Q: How does an antibody grip a surface that mixes acidic and basic side chains with exposed prolines? The target is a YCII-related domain-containing protein from Pseudomonadota.

Its sequence is: MTRWVVIFDDNPEMLDVRRKSGAQHLDYLRANSTKILIGGGLRNAPGEPFVGGLWVVEADGRDEIVKLVENDPYYHPEFRSFKILTWGKALEDRTTTL

The starting antibody Fv is: VH: QVQLVESGGGVVQPGRSLRLSCAASGFTEPPLREHWVRQAPGKGLEWVAIISEIRGSTYYADSVKGRFTISRDNSKNTLHLQMNSLRAEDTAIYYCARLIVRILGEDEIQREIVWGQGTTVTVSS VL: QSVLTQPPSVSEAPRQRVTISCSGSSSNFPGDVFNWYQQFPGKAPKLLIYYDDDRISGVSDRFSGSKSGTSASLAISGLQSEDEAYYYCAAFDKKKKLKVFGGGTKLTVL

Computed backbone of the complex, before any changes:
């Protein structure tokens, strides 16, 4: 398995999606936690609206990650785009708990 | 005070081109998305083309892909629809519309869609 | 093609309640956002309901929306003669990646 990051870039309409589908989205992340290791929302600053999201993912390839994104209750191609990048620790011996 | 005004409609023969314009006035906020929607005589509504200002992306109905191009002239605050290789089926009233979204809080938005009055395109021989 | 199905017409007496249905396939419209538009003859459409059940500012609370699966409904209570119009549902076809209107429903107030 390779480690990846998924970066979401949101339109303002995603604020409605978060309000209406938030519980279903959290259930989805929990059900897929062996692949979506950690996910979170992005804001420009504390207290400001969400502008996107970030997942750290372990998967065999890009196609698997696209399916994970497209099956998320938050997925609306009108309102959200995403990038899939490989990611690795700069300091390989560092570990931390979030 | 906000207004959209379409222009450029008319009567043309099949295979010809028309360029529609939608002039915007009175807006203090940039649009999130802009649209062309058409309605053939006695028929329902159809989304023809959409442009997203944030993403710079465009979407077209299958019936017009490759023939129509949506674009925006920001210096004149004007939306365009270039319509090439026109067919009888393109006969319709064409409306422009602008979506504005205001963020009211961390998880709340206000939505406004503004329509023009429409411009008529007739394609007949 | 990509189809949101609405009844062609509905009618009801003044002060009564009517519902207008809208359904799409689960393959094209899974988990989708449904909007509702009102159109009077010779006029541009007007957005009434956004995201299944959110009324646009200035729209009477006599109008309400709901969704179950890939089916949406617009309800109009306390019918008035000025409610006579065409009503369109709209959603994003995720398979074809385009926005679509339903076929439209003509409301007649008897």
């Amino acid at each position: 398995m390779t480690r990846w990051v998924v970066i979401f870039d949101d339109n303002p309409e995603m604020l409605d999606v978060r309000r209406k589908s938030g519980a279903q989205h959290l259930d989805y992340l929990r059900a897929n936690s062996t692949k979506i290791l950690i996910g979170g929302g992005l804001r420009n600053a504390p207290g400001e609206p969400f502008v996107g999201g970030l997942w750290v993912v372990e998967a065999d390839g890009r196609d698997e990650i696209v399916k994970l994104v497209e099956n998320d209750p938050y997925y609306h191609p009108e309102f959200r785009s995403f990038k899939i990048l490989t990611w690795g620790k700069a300091l390989e011996d560092r570990t931390t708990t979030l | 005070q906000v207004q959209l005004v379409e222009s450029g409609g008319g009567v043309v023969q099949p295979g010809r081109s028309l360029r529609l314009s939608c002039a915007a006035s009175g807006f203090t906020e940039p649009p999130l998305r802009e649209h062309w929607v058409r309605q053939a005589p006695g028929k329902g509504l159809e989304w023809v083309a959409i442009i997203s200002e944030i993403r710079g992306s465009t979407y077209y109905a299958d019936s017009v892909k490759g023939r129509f191009t949506i674009s925006r002239d920001n210096s004149k605050n004007t939306l365009h629809l270039q319509m090439n290789s026109l067919r009888a089926e393109d006969t319709a009233i064409y409306y422009c519309a602008r979506l504005i979204v205001r963020i009211l809080g961390e998880d709340e938005i206000q939505r406004e869609i503004v329509w023009g009055q429409g411009t008529t395109v007739t394609v007949s021989s | 093609q990509s189809v949101l199905t609405q009844p062609p017409s509905v009618s009801e007496a003044p002060r009564q309640r009517v519902t207008i249905s809208c359904s799409g396939s689960s393959s094209n419209f899974p988990g989708d956002v449904f909007n509702w538009y009102q159109q009077f003859p010779g006029k541009a459409p007007k957005l009434l309901i956004y995201y299944d059940d959110d009324r646009i500012s200035g729209v009477s609370d006599r109008f309400s929306g709901s969704k179950s699966g890939t089916s949406a409904s617009l309800a109009i209570s306390g019918l008035q003669s000025e409610d006579e119009a065409y009503y369109y549902c709209a959603a994003f076809d995720k398979k074809k990646k385009l926005k679509v209107f339903g076929g439209g429903t003509k409301l007649t107030v008897l």

A: It has to complement both charges while covering the nonpolar patches. All structures and outcomes here come from computation, not measurement. Numbering is sequential along each chain, and residues without a heavy-chain or light-chain label are the target's.

Q: The first step puts histidine in place of light-chain Tyr51, which lies against Asp16, Val17 and Lys20, and tyrosine in place of light-chain Asp53, which salt-bridges Lys20. Which design binds more tightly?

A: The starting one, by prediction. Histidine keeps the contacts, but the new tyrosine finds no steady partner, so the lost salt bridge may be responsible.

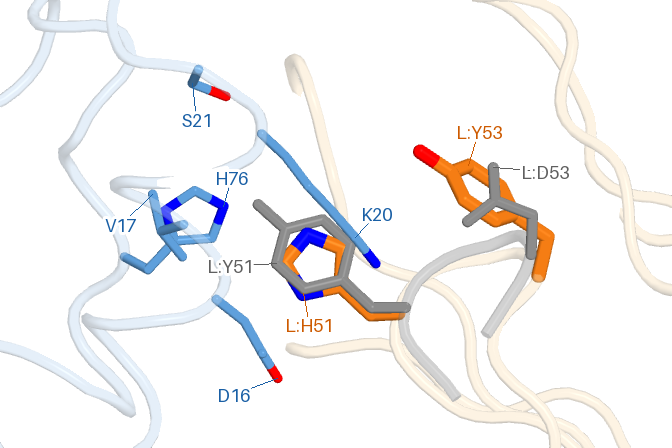
Histidine and tyrosine (orange) replace light-chain Tyr51 and Asp53 (gray) near target Asp16, Val17 and Lys20 (blue). Here and below, any dashes link polar atoms that lie close in one sampled model; the text counts only contacts that most of the models share.

Q: How does arginine in place of light-chain Tyr51 look, with serine in place of heavy-chain Arg33, which pairs with Glu13?

A: Poor; predicted binding deteriorates. Serine loses that salt bridge and arginine no longer rests against Lys20. Either could matter.

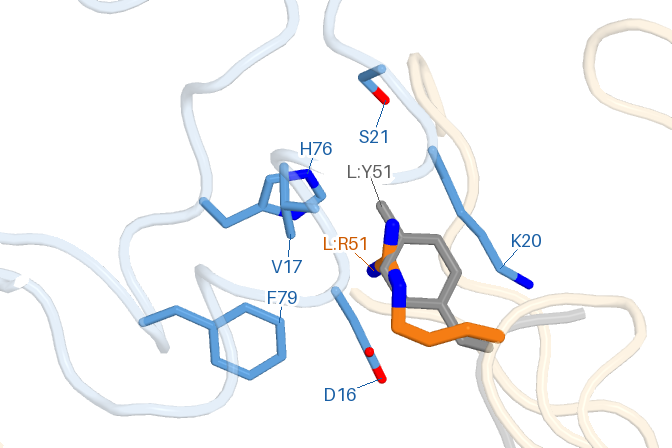
Arginine replaces light-chain Tyr51 near target Asp16, Val17 and Lys20.

Q: Take aspartate in place of heavy-chain Ser52, which has no steady contact, and asparagine in place of light-chain Gly31, which grazes His76. Is that an improvement?

A: Yes, a predicted improvement, and this becomes the working design. Aspartate hydrogen-bonds to Asn11, asparagine brushes Pro73 and His76, and light-chain Tyr50 now bonds to Asp16. The added polar contacts plausibly help, though neither mutation is tested alone.

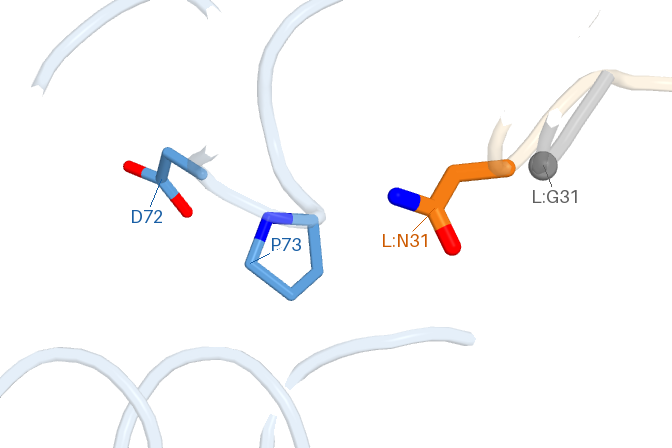
Asparagine replaces light-chain Gly31 near target Asp72 and Pro73.

Q: Heavy-chain Ile54 covers Pro12, heavy-chain Gly105 skims Pro49, and heavy-chain Glu106 salt-bridges Arg43. Are glutamate, serine and proline in their respective places an upgrade?

A: More of a sidegrade in the predictions, so the working design stays. All three touch only lightly, which suggests this salt bridge is dispensable.

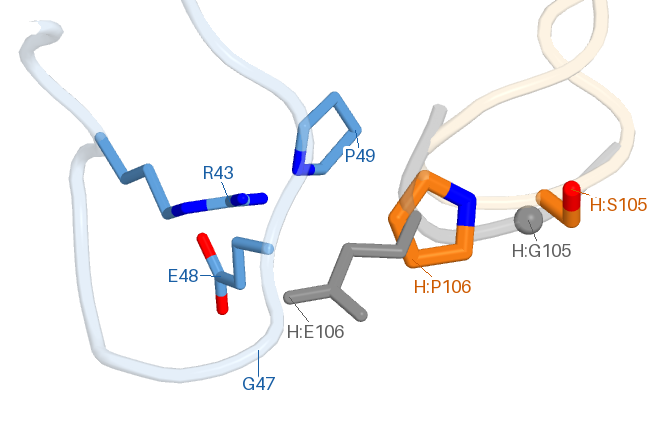
Serine and proline replace heavy-chain Gly105 and Glu106 near target Arg43 and Pro49.

Q: Light-chain Asp32 grazes His76, light-chain Tyr50 bonds to Asp16, and light-chain Phe92 covers Pro77 and Glu78. What happens to affinity with proline, tryptophan and glutamine, respectively?

A: Predicted affinity falls. Tryptophan keeps the Asp16 bond, but proline loses His76 and glutamine retains only Glu78. Uncovering nonpolar Pro77 may contribute.

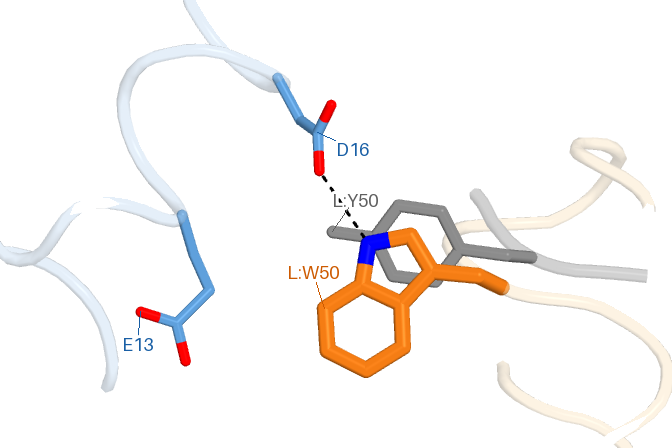
Tryptophan replaces light-chain Tyr50 near target Glu13 and Asp16.

Q: Suppose glutamate goes in place of heavy-chain Leu99, which brushes Glu13, arginine in place of light-chain Tyr50, and tryptophan in place of light-chain Lys94, which bonds to the Tyr75 backbone. Better or worse?

A: Worse, as modelled. Glutamate sits near Glu13, probably repelling it. Arginine loses Asp16, and tryptophan lies against Tyr75 and Pro77 without the hydrogen bond.

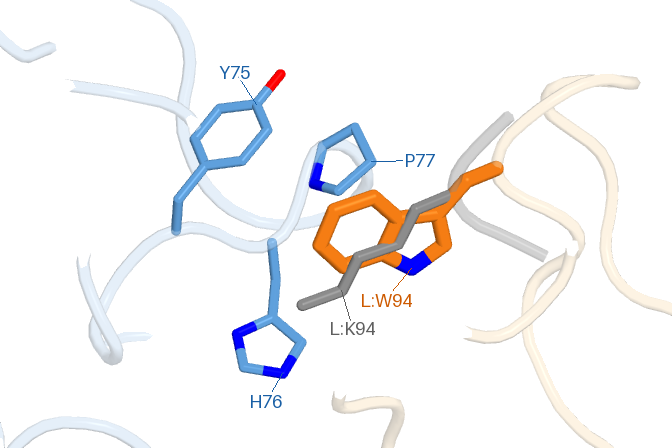
Tryptophan replaces light-chain Lys94 near target Tyr75, His76 and Pro77.

Q: Consider arginine in place of heavy-chain Ile103, which rests on Pro12 and Pro49, and aspartate in place of light-chain Asn31, beside Pro73 and His76. Which binds more tightly, this variant or the working design?

A: The working design is expected to. Arginine keeps Pro49 and bonds to the Gly47 backbone but leaves Pro12, while aspartate brushes only His76. The lost proline contacts may outweigh the new bond.

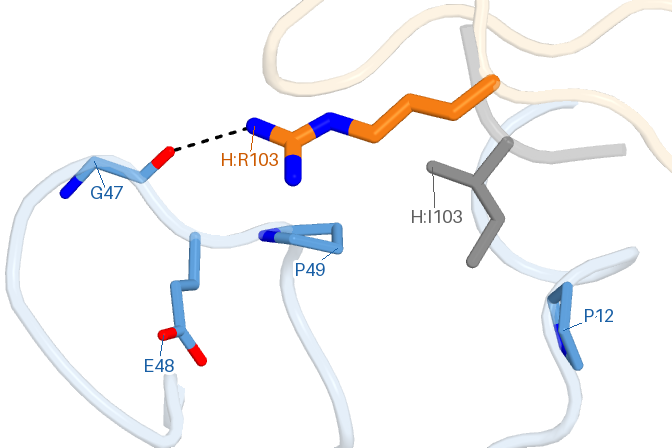
Arginine replaces heavy-chain Ile103 near target Pro12, Gly47 and Pro49.

Q: How does asparagine in place of heavy-chain Leu32, which leans on Glu13, look alongside tyrosine in place of heavy-chain Ile109, which covers Leu15 and Asp16?

A: Poor; computed binding weakens, although tyrosine keeps both contacts and adds hydrogen bonding to Asp16. Asparagine merely grazes Pro12, so lost packing is one possible cause.

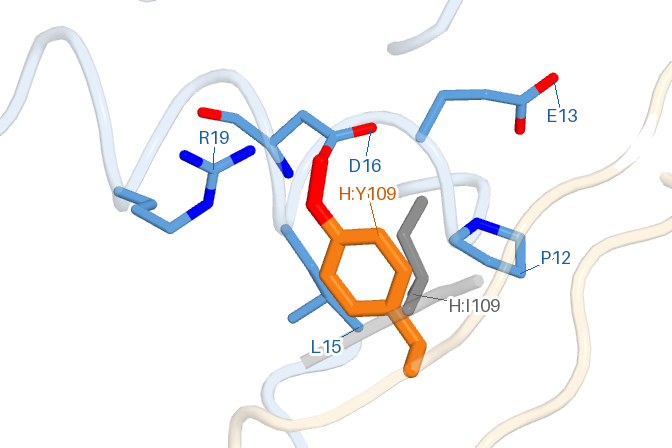
Tyrosine replaces heavy-chain Ile109 near target Leu15 and Asp16.

Q: Heavy-chain Arg33 now bridges Glu13 and Glu78, and light-chain Val33 skims His76 and Phe79. Are valine and alanine in their respective places an improvement?

A: No, a predicted setback. Valine just reaches Glu13, and alanine only brushes His76. Removing the positive charge between those glutamates is the likeliest cost.

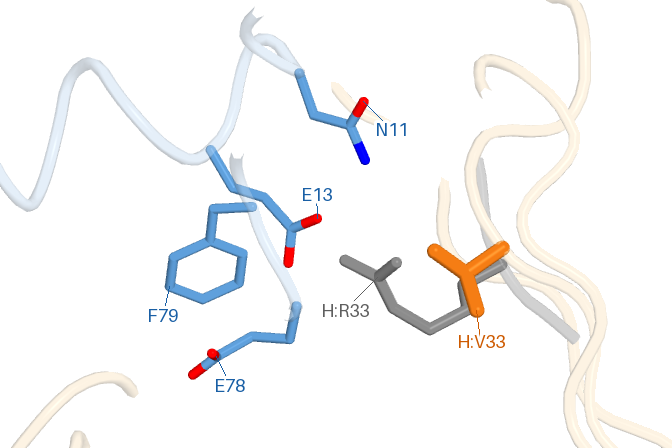
Valine replaces heavy-chain Arg33 near target Glu13 and Glu78.

Q: Take phenylalanine in place of heavy-chain Leu99, near Glu13, with aspartate in place of light-chain Tyr51 and serine in place of light-chain Asp54, both partners of Lys20. An upgrade?

A: No, a large predicted downgrade. Phenylalanine settles against Glu13, but serine gives up a salt bridge, and aspartate trades the ring's packing for probable repulsion from Asp16.

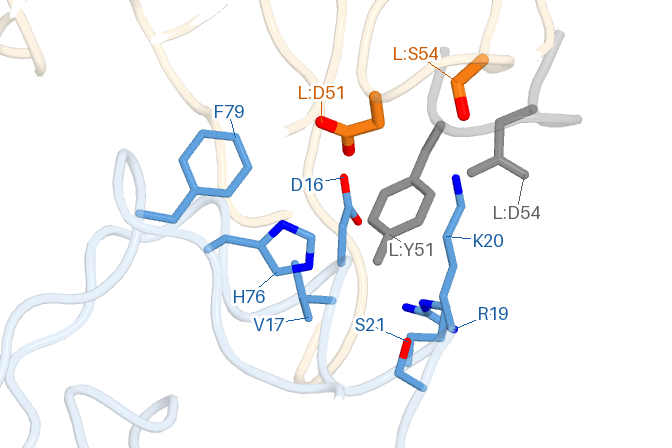
Aspartate and serine replace light-chain Tyr51 and Asp54 near target Asp16 and Lys20.

Q: Describe the effect of glutamine in place of light-chain Tyr51 and tyrosine in place of light-chain Asp53, again both touching Lys20.

A: Predicted affinity falls sharply. Glutamine keeps a backbone hydrogen bond to Lys20 but shifts its packing to Phe79, and tyrosine hardly reaches Lys20. Losing helix packing and a salt bridge together probably explains it.

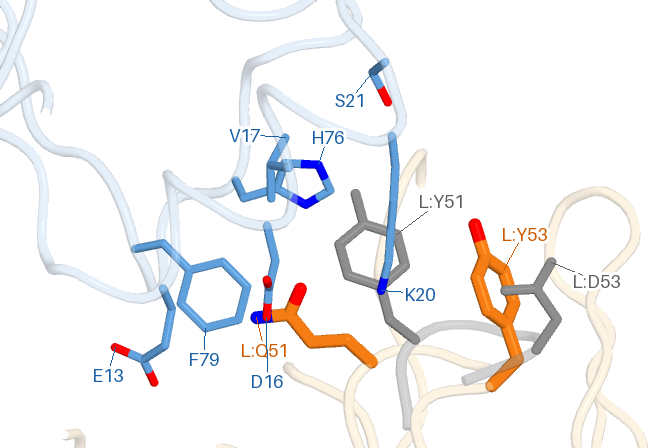
Glutamine and tyrosine replace light-chain Tyr51 and Asp53 near target Lys20 and Phe79.

Q: Heavy-chain Ile103 covers Pro12 and Pro49, light-chain Asn31 brushes Pro73 and His76, and light-chain Tyr50 bonds to Asp16. Would tryptophan, threonine and histidine, respectively, be better or worse?

A: Worse, by prediction. Tryptophan keeps both prolines and threonine skims Tyr75 and His76. Histidine loses the Asp16 bond and heavy-chain Ile109 leaves Leu15, but no single cause stands out.

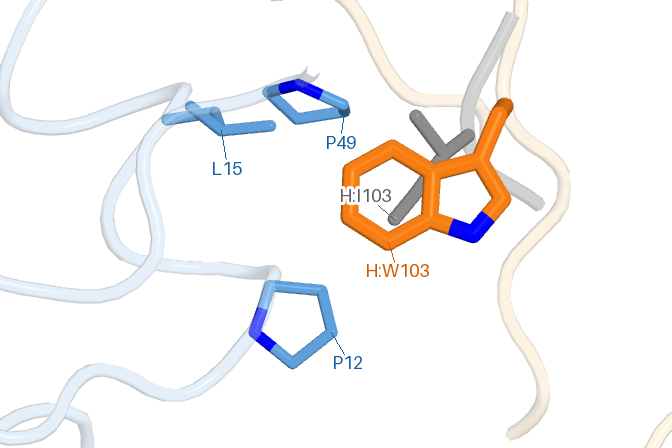
Tryptophan replaces heavy-chain Ile103 near target Pro12, Leu15 and Pro49.

Q: Heavy-chain Gly105 grazes Pro49, heavy-chain Asp107 salt-bridges Arg43 and touches Phe50, and light-chain Phe92 covers Pro77 and Glu78. With tyrosine, leucine and leucine in their places, which design binds more tightly?

A: The working design, as computed. Tyrosine finds no steady partner, the heavy-chain leucine only brushes Leu15 and Arg19, and the light-chain leucine keeps just Pro77. Lost charge pairing and packing may both count.

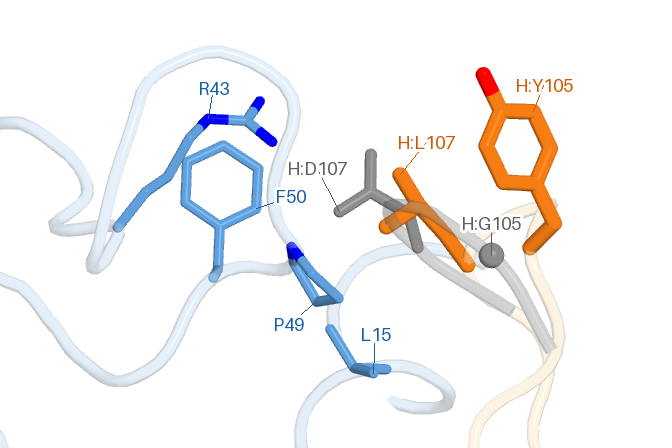
Tyrosine and leucine replace heavy-chain Gly105 and Asp107 near target Arg43, Pro49 and Phe50.

Q: How do prolines look in place of heavy-chain Glu106, which pairs with Arg43, and light-chain Ile56, which has no steady contact, plus arginine in place of light-chain Lys94, bonded to Tyr75?

A: Promising: predicted binding improves, and all three join the working design. Arginine keeps the backbone bond and lies against Tyr75 and Pro77, while light-chain Asn31 gains a bond to the Pro73 backbone. The heavy-chain proline touches lightly and the other stays clear. A closer fit around Tyr75 may help, but no mutation earns the credit alone.

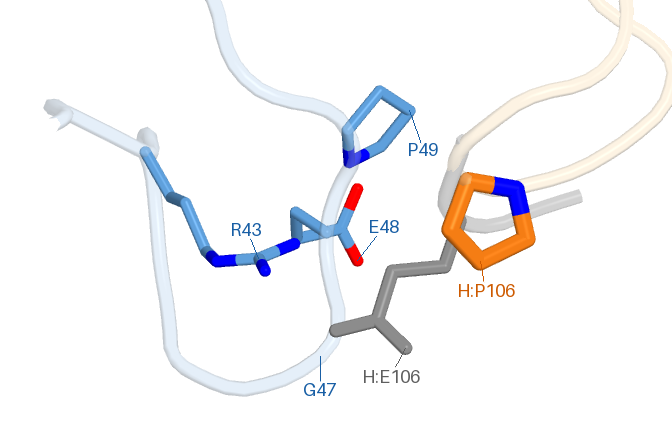
Proline replaces heavy-chain Glu106 near target Arg43, Gly47 and Pro49.

Q: Take lysine in place of heavy-chain Arg33, between Glu13 and Glu78, with serine and histidine in place of light-chain Tyr51 and light-chain Asp53, beside Lys20. Is that an improvement?

A: No, a large predicted step backward. Lysine keeps both salt bridges, which points toward the light chain. There serine bonds to Asp16 but no longer covers Val17 or Lys20, and histidine touches Lys20 without a salt bridge.

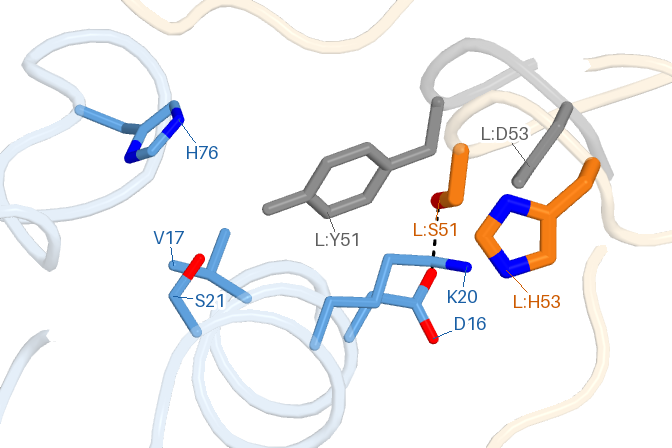
Serine and histidine replace light-chain Tyr51 and Asp53 near target Asp16, Val17 and Lys20.

Q: Heavy-chain Leu32 leans on Glu13, light-chain Asn31 bonds to Pro73 and His76, and light-chain Asp53 pairs with Lys20. Are tyrosine, leucine and asparagine, respectively, an upgrade?

A: No, a modelled downgrade. Tyrosine moves to Pro12, leucine loses contact, and asparagine offers Lys20 only a neutral hydrogen bond. Weaker polar pairing is a plausible reason.

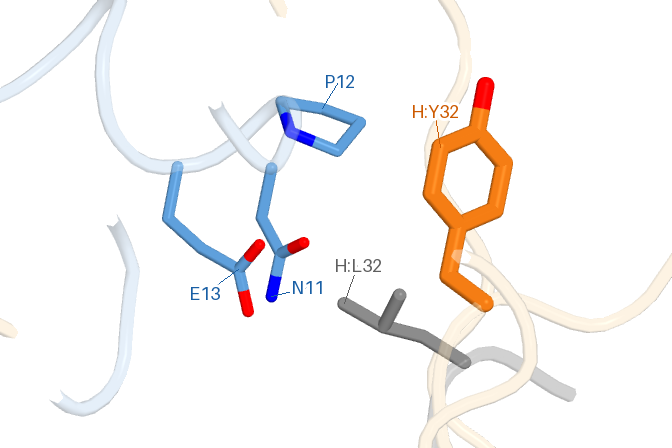
Tyrosine replaces heavy-chain Leu32 near target Pro12 and Glu13.

Q: Describe the effect of tryptophan in place of heavy-chain Ile54 and glutamate in place of heavy-chain Val101, both now grazing Pro12.

A: Predicted affinity falls. Tryptophan spreads over Asp9, Asp10, Asn11, Phe79 and Arg80, but glutamate presses against Glu13, and repulsion may outweigh the added packing.

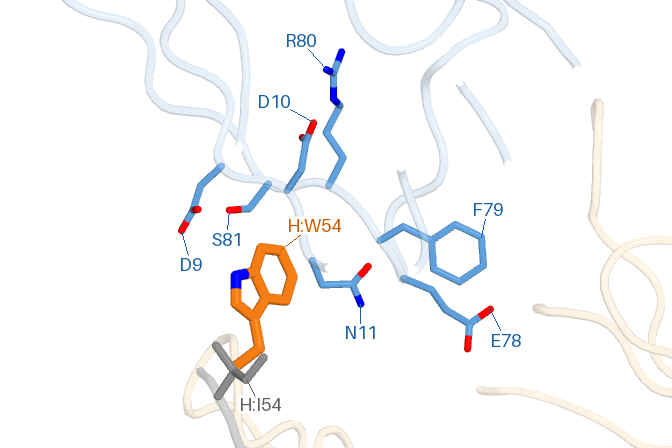
Tryptophan replaces heavy-chain Ile54 near target Asp9, Asn11 and Phe79.

Q: Which design is best overall?

A: The one carrying heavy-chain Asp52 and Pro106 with light-chain Asn31, Pro56 and Arg94. It is predicted to bind far better than the start, with moderate confidence in its interface.

Its sequence is: VH: QVQLVESGGGVVQPGRSLRLSCAASGFTEPPLREHWVRQAPGKGLEWVAIIDEIRGSTYYADSVKGRFTISRDNSKNTLHLQMNSLRAEDTAIYYCARLIVRILGPDEIQREIVWGQGTTVTVSS VL: QSVLTQPPSVSEAPRQRVTISCSGSSSNFPNDVFNWYQQFPGKAPKLLIYYDDDRPSGVSDRFSGSKSGTSASLAISGLQSEDEAYYYCAAFDRKKKLKVFGGGTKLTVL

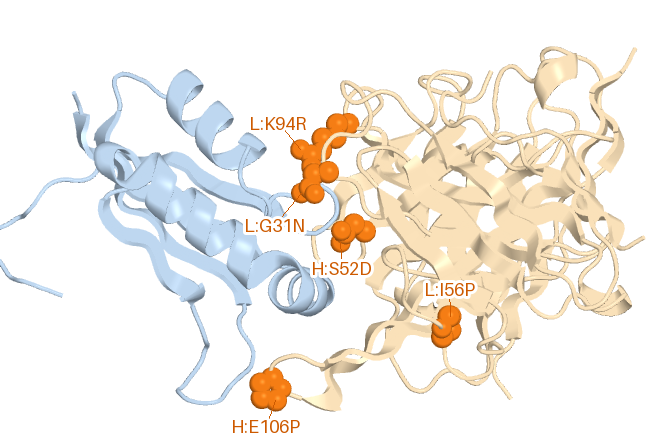
The final complex shows the target in pale blue, the binder in pale orange and the mutated side chains as orange spheres.

Q: What does this target want from a binder?

A: The predictions favor charges matched locally: positive at heavy-chain 33 for Glu13 and Glu78, at heavy-chain 111 for Asp16 and at light-chain 99 for Glu78, and negative at light-chain 53 and 54 for the Arg19 and Lys20 patch.

They favor aromatic rings at light-chain 51 against the helix and light-chain 92 over Pro77, with aliphatic side chains at heavy-chain 32, 103 and 109 around Pro12, Glu13 and Leu15. Hydrogen-bond donors at heavy-chain 55 and light-chain 31 and 94 suit the exposed target backbone.

They disfavor acids beside Glu13 or Asp16, and especially losing light-chain Tyr51 together with a neighboring aspartate. Bulkier rings bring no dependable gain. Because every step combines mutations, each single-position preference remains an inference.